Designing a minibinder against a YraN family protein

The surface this binder covers on its target, a YraN family protein from Sessilibacter corallicola, includes an exposed strand edge and the helix beside it. The binder has 92 residues. All structures and outcomes here are predictions from a structural model, plausible but untested by experiment.

Target sequence: MIDGKSAEAYALDYLCTQKLVFVEKNYRCRGGEIDLIMLDDSDLVFIEVKFRSYSGYGTAAEMVSVAKQRKIIHATQVFLANHTKYANFNCRFDVFAIEGKQKETMNVSWIKNAFLS

Starting binder sequence: DEERRRELREEYRRIFELARSGGGFFFFDKISGDNYFIVDYKDPAPNANRAIAVKVSKEDLKRLKELLSKAKTEEEEEELFELWFEIIYRNQ

Computed backbone of the complex, before any changes:
């Protein structure tokens, strides 16, 4: 059964099969954090990984709360200030949602442009 | 029962067809050594990339690989769908 740590590893591996290029994971600053940062061609993609285990009935929320969006956007601004080589890249915020419906089956949703800055 | 199974089968057939026309099928090995069969599809509403990932036994993995490698006719693709659905249904 997949857990939260394995969910991030799964998301990274899956997105690499989709030709995204790894930049950074688990980026933290005061006031925010970003689960995954990847390149999709010339887009810099900031990815929130959401997970709900099989043991509970429910769905992984595909939406990110306004409060969490603000924290991700803040961490993005800090990241860009410290990595000026990306200054002219388009930035995009995606959600990668993993939902265990049964013991052995998962629903995966990759929502591009899930929210705007 | 038979009605529930038929309804689920129809749903998964729709997903299978979306994967054939615009998605993909592939195998995914995790650090834990678990094997997954992945059916990727694009959901037209909302515009989202989705996948069904099912953990598979070594026996099912071997059979899925065989069917996927030779699926060139409608009958061979039907065998692939039937095995996939059976694996999913018994995990219900």
């Amino acid at each position: 059964m997949i857990d939260g740590k394995s969910a991030e590893a799964y998301a990274l591996d899956y997105l690499c099969t989709q030709k995204l290029v790894f930049v950074e994971k688990n980026y933290r600053c005061r006031g925010g954090e970003i689960d995954l940062i990847m390149l999709d061609d010339s887009d810099l993609v900031f990815i929130e990984v959401k997970f709900r285990s099989y043991s509970g009935y429910g769905t992984a929320a595909e939406m990110v709360s306004v409060a969490k969006q603000r924290k991700i956007i803040h961490a993005t601004q800090v990241f860009l200030a410290n990595h000026t080589k990306y200054a002219n890249f388009n930035c995009r915020f995606d959600v990668f949602a993993i939902e265990g419906k049964q013991k052995e089956t998962m629903n995966v949703s990759w929502i591009k442009n899930a929210f705007l800055s | 029962d038979e009605e529930r199974r038929r309804e689920l089968r129809e749903e998964y057939r729709r997903i299978f067809e979306l994967a054939r026309s615009g998605g993909g099928f592939f195998f995914f090995d995790k650090i834990s050594g678990d094997n997954y069969f992945i059916v990727d599809y694009k959901d037209p509403a909302p515009n989202a990339n989705r996948a069904i990932a099912v953990k598979v036994s070594k026996e099912d993995l071997k059979r899925l690989k065989e069917l996927l490698s030779k699926a060139k006719t409608e009958e061979e693709e039907e065998e692939l769908f039937e095995l996939w659905f059976e694996i999913i249904y018994r995990n219900q």

At the start, the binder's third strand pairs with target E104, M106, V108 and W110 through backbone hydrogen bonds, while its second strand reaches target Y14 on the helix. Each trial makes substitutions in the template, the best binder so far, and is compared with it.

What happens with I to L at position 31, in a loop, and A to F at position 53, in the third strand? The pair is a predicted gain and becomes the template. Binder F53 keeps alanine's backbone bond to target M106 and adds a ring that lies against Y10, Y14, M106 and V108. Neither residue at 31 makes steady contact, so filling this hydrophobic patch is the likelier cause, though the substitutions are not separated.

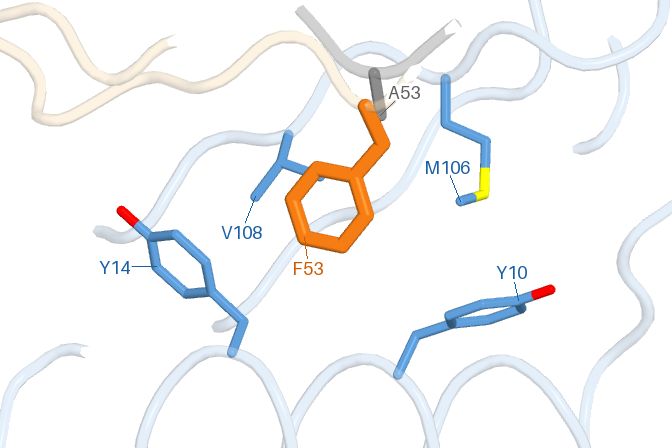
A to F at position 53 with target Y10, Y14, M106 and V108; in close-ups the old side chain is gray, the new one orange and the target blue. Dashes in these pictures mark polar contacts in a single prediction; the description keeps to bonds found in a majority of the models.

How does Y to W at position 36, in the second strand, fare? Predicted binding is about the same, and the template stays. Tyrosine touches and hydrogen-bonds to target Y10, whereas tryptophan rests against E104 and M106, apparently an even trade.

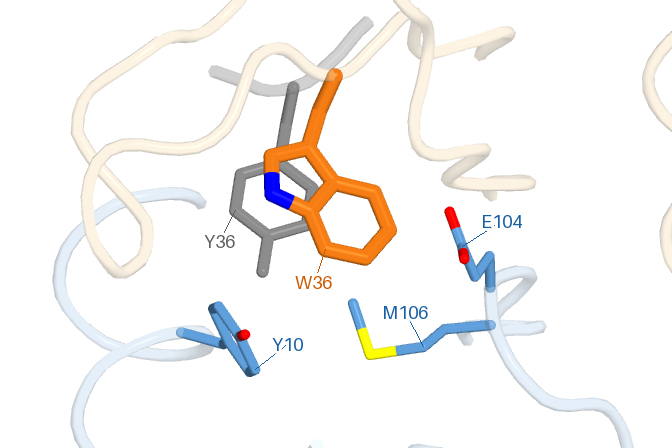
Y to W at position 36, with target Y10, E104 and M106.

What about F to I at position 53? This is a large predicted loss, and F53 stays. The model cannot place the binder with confidence, so there are no new contacts to read. A shorter, branched side chain may be unable to span the patch the ring covers.

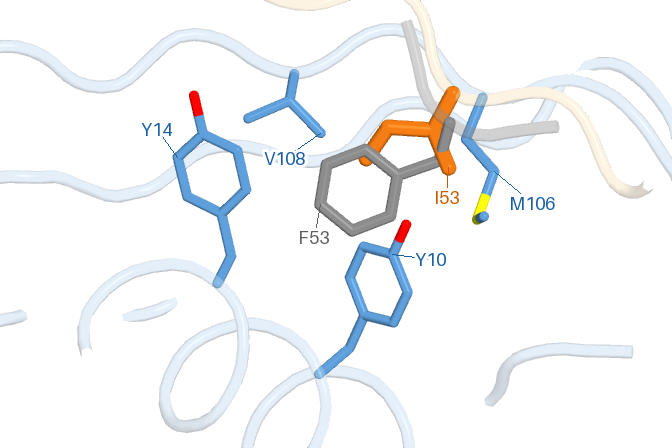
F to I at position 53, with target Y10, Y14, M106 and V108.

What follows from K to I at position 55, in the third strand? Expected affinity hardly changes, so the template stands. Isoleucine keeps both the backbone bond and the side-chain contact with target E104, suggesting that lysine's charge contributes little.

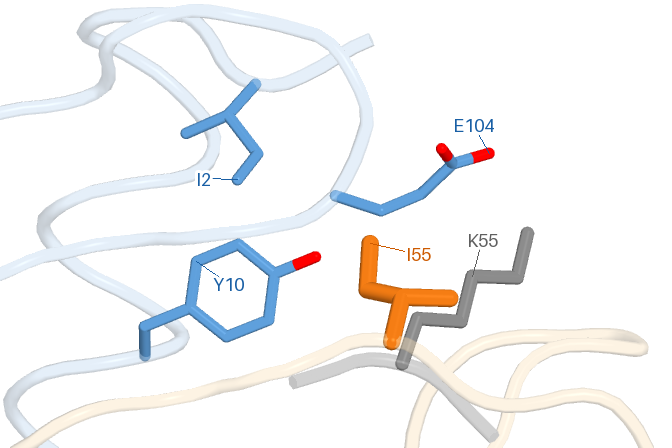
K to I at position 55, with target I2, Y10 and E104.

And K to R at position 55? The result is a better predicted binder and the new template. Arginine retains lysine's contacts and adds a salt bridge to target E104. Its longer reach and broad charged tip probably meet the carboxylate more easily.

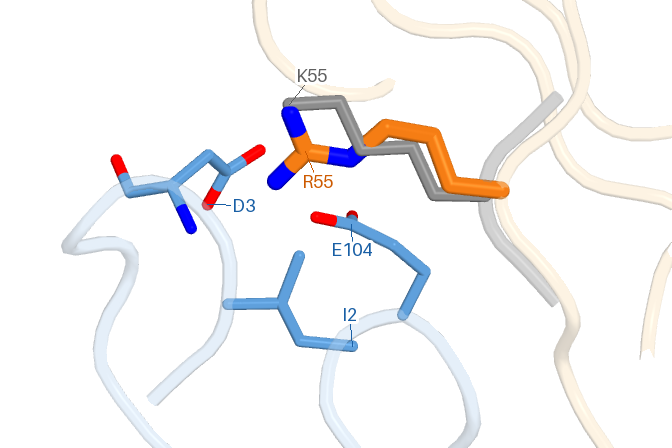
K to R at position 55, with target I2, D3 and E104.

What does I to A at position 38, in the second strand, do? It is expected to reduce affinity and is not kept. Isoleucine leans on target Y14, while alanine makes no steady contact, and binder D40 also loses its hydrogen bond to Y14. A methyl group seems too small to support that ring.

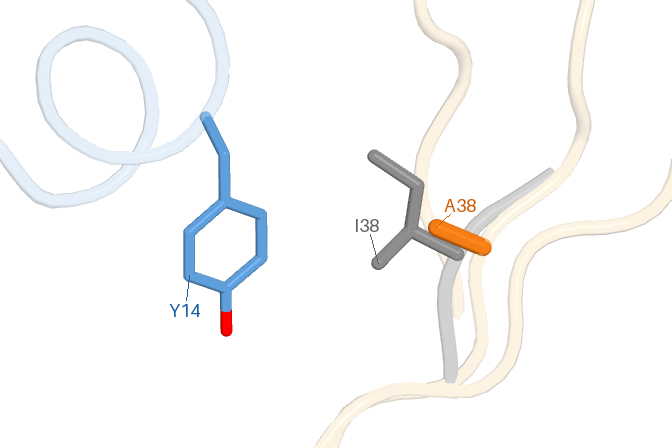
I to A at position 38, with target Y14.

How does the template respond to R to Y at position 50, in the third strand? It becomes a much poorer predicted binder, so R50 stays. Tyrosine still touches target S109 but lacks arginine's hydrogen bond to it. Losing the positive charge may also matter, since R50 pairs with target E62 in some of the modelled complexes.

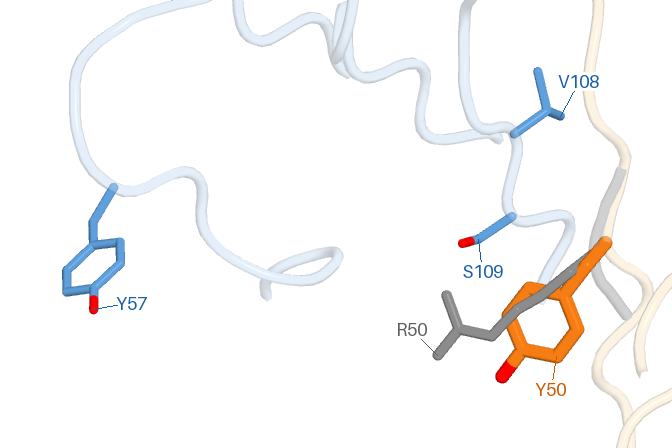
R to Y at position 50, with target Y57, V108 and S109.

What comes of L to I at position 31 with F to A at position 53? Restoring these starting residues brings a large predicted loss, and the template is unchanged. Alanine holds on to target M106 but leaves Y14 and V108, residue 31 moves from target Y10 and D13 to A9, and the whole binder shifts. This fits an anchoring role for F53, although position 31 may share the effect.

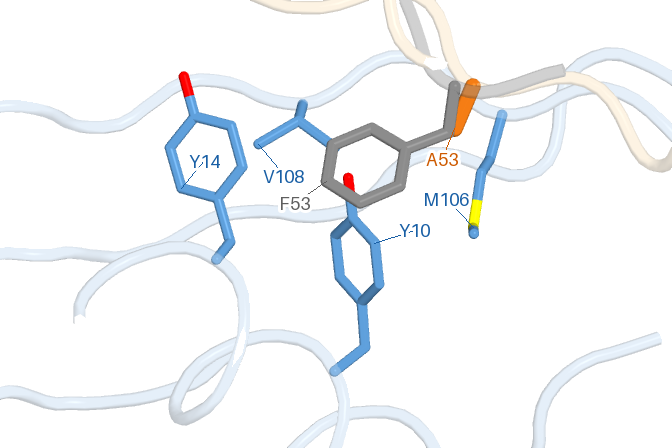
F to A at position 53, with target Y10, Y14, M106 and V108.

Where does Y to R at position 36 lead? It is expected to enhance affinity and joins the template. Arginine preserves tyrosine's contacts with target Y10 and adds hydrogen bonds to the backbone of K103 and E104, plausibly tying the helix and loop regions together. Binder D34 now bonds to Y10 and binder K30 pairs with target D13, though binder R55 loses its salt bridge here.

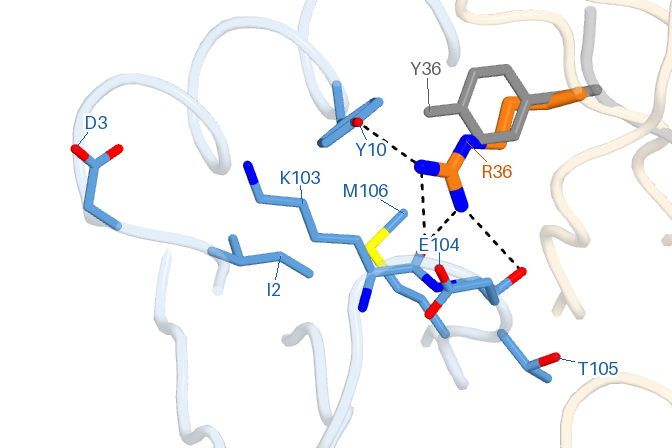
Y to R at position 36, with target I2, D3, Y10, K103, E104, T105 and M106.

With R36 in place, what does F to I at position 53 give? Again the predicted loss is large, and phenylalanine stays. No reliable bound arrangement emerges, so the added hydrogen bonds apparently cannot make up for removing the ring from target Y14, M106 and V108.

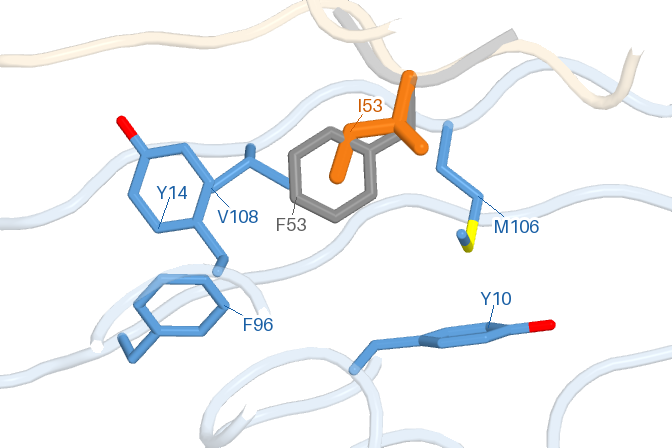
F to I at position 53, with target Y10, Y14, F96, M106 and V108.

What is the effect of F to L at position 28, in the first strand, with I to V at position 38? Together they make a better predicted binder, which becomes the template. Both smaller residues keep their partners, target D13 and Y14 for L28 and Y14 for V38. Binder K30 swaps its salt bridge with D13 for a hydrogen bond involving the backbone, and binder R36 reaches target M106. Less bulk may allow a closer fit, but neither substitution can be credited alone.

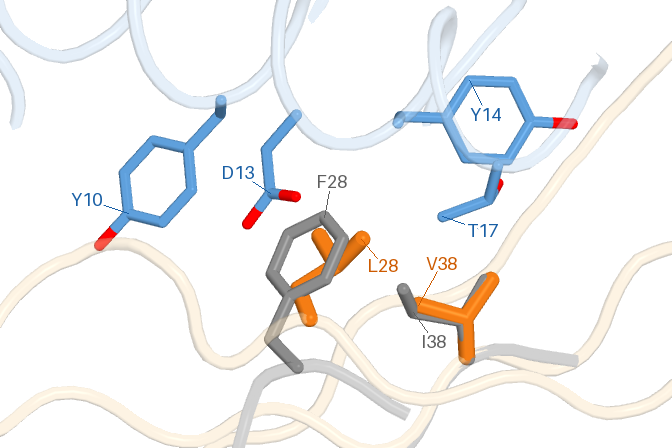
F to L at position 28 and I to V at position 38, with target Y10, D13, Y14 and T17.

How does L to Y at position 28 turn out? It is expected to reduce affinity sharply and is dropped. Tyrosine hydrogen-bonds to target D13 and touches Y10, but leaves Y14. Binder K30 and D34 lose their bonds to D13 and Y10, so the new hydrogen bond seems to come at the expense of the neighbouring loop.

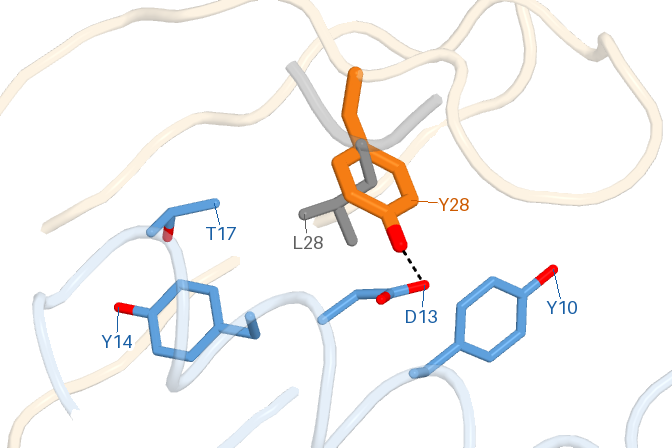
L to Y at position 28, with target Y10, D13, Y14 and T17.

What about V to I at position 38 with V to R at position 54, in the third strand? The pair is a large predicted loss and is not carried forward. Where V54 only grazes the target, arginine lies against T105 and hydrogen-bonds to N107. Yet binder residues 28 and 38 both lose target Y14. Isoleucine does reach Y14 in earlier templates, so its size alone is not a clear explanation, and either substitution could be responsible.

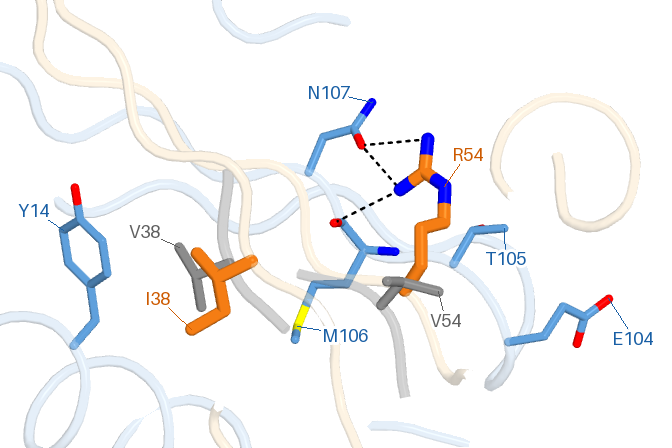
V to R at position 54 and V to I at position 38, with target Y14, E104, T105, M106 and N107.

What does N to V at position 49, in the third strand, bring? It is a predicted gain, and the template takes it up. Like asparagine, valine bonds to the backbone of target W110 and rests against that residue. Binder N47 now forms a backbone bond with target K112, and binder F26 meets target Q18. Valine's preference for strands may steady and extend the pairing.

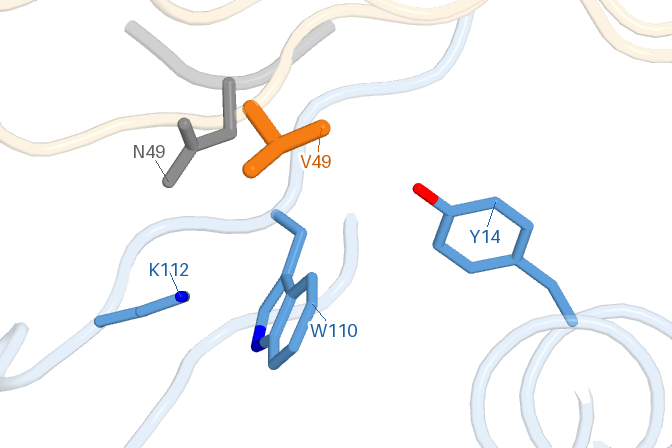
N to V at position 49, with target Y14, W110 and K112.

What happens with F to S at position 26, in the first strand? Predicted binding stays roughly level, and F26 is retained. The ring lies on target T17 and Q18, which serine only brushes, and binder R50 loses its salt bridge to target E62. Neither contact appears decisive here.

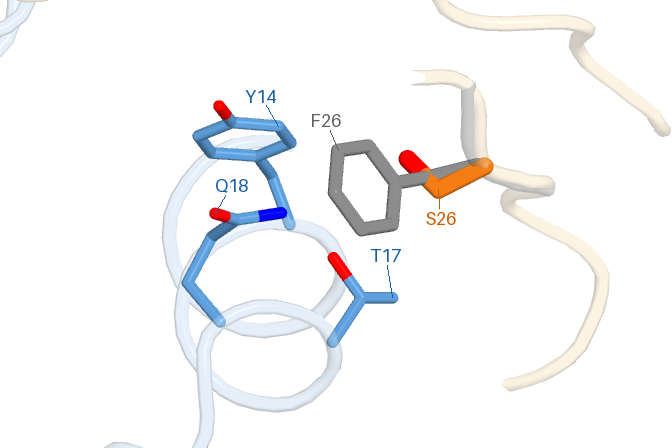
F to S at position 26, with target Y14, T17 and Q18.

How do L to F at position 28 and N to F at position 47, in a loop, fare? They give a much poorer predicted binder, leaving the template as it is. F28 trades target Y14 for Y10, as tyrosine does, and binder K30 again loses its bond to target D13. F47 makes no steady contact, forfeiting the backbone bond to target K112. Either disruption could account for the loss.

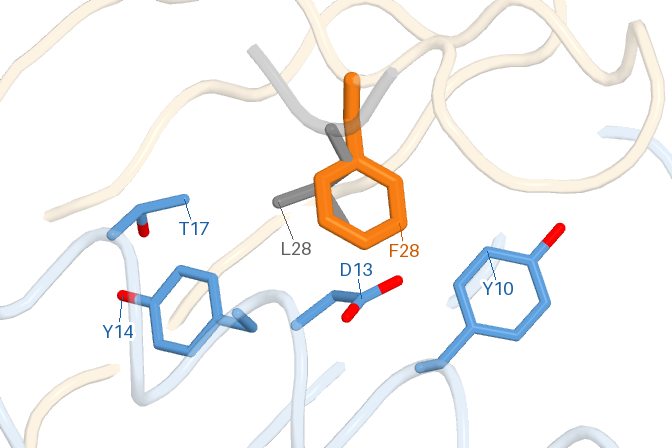
L to F at position 28, with target Y10, D13, Y14 and T17.

The best design overall carries L28, L31, R36, V38, V49, F53 and R55. It is a far better predicted binder than the start, with a confidently modelled interface.

Final binder sequence: DEERRRELREEYRRIFELARSGGGFFFLDKLSGDNRFVVDYKDPAPNAVRAIFVRVSKEDLKRLKELLSKAKTEEEEEELFELWFEIIYRNQ

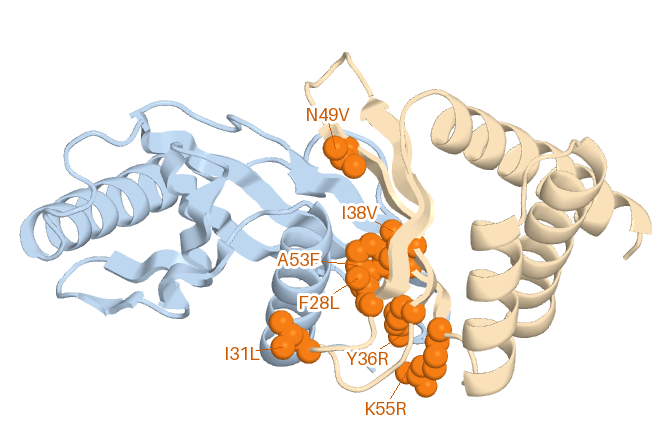
The final complex, with the target pale blue, the binder pale orange and side chains that differ from the start as orange spheres.

For this target, the predictions favor a binder strand paired along E104 to W110, with strand-friendly valine at binder position 49 and a backbone bond from 47 to target K112. They favor phenylalanine at 53 over target Y14, M106 and V108, with medium aliphatic side chains at 28 and 38 also meeting Y14. Arginine suits the polar surroundings: at 36 for target Y10 and the K103 and E104 backbone, at 50 for S109 and E62, and at 55 for E104. Position 26 looks tolerant.

The predictions argue against isoleucine at 53, alanine at 38, and tyrosine at 28 or 50. Alanine at 53, phenylalanine at 28 or 47, and arginine at 54 also deserve caution, though each is introduced only alongside another substitution. New polar contacts appear not to pay when the packing around target Y14 is lost.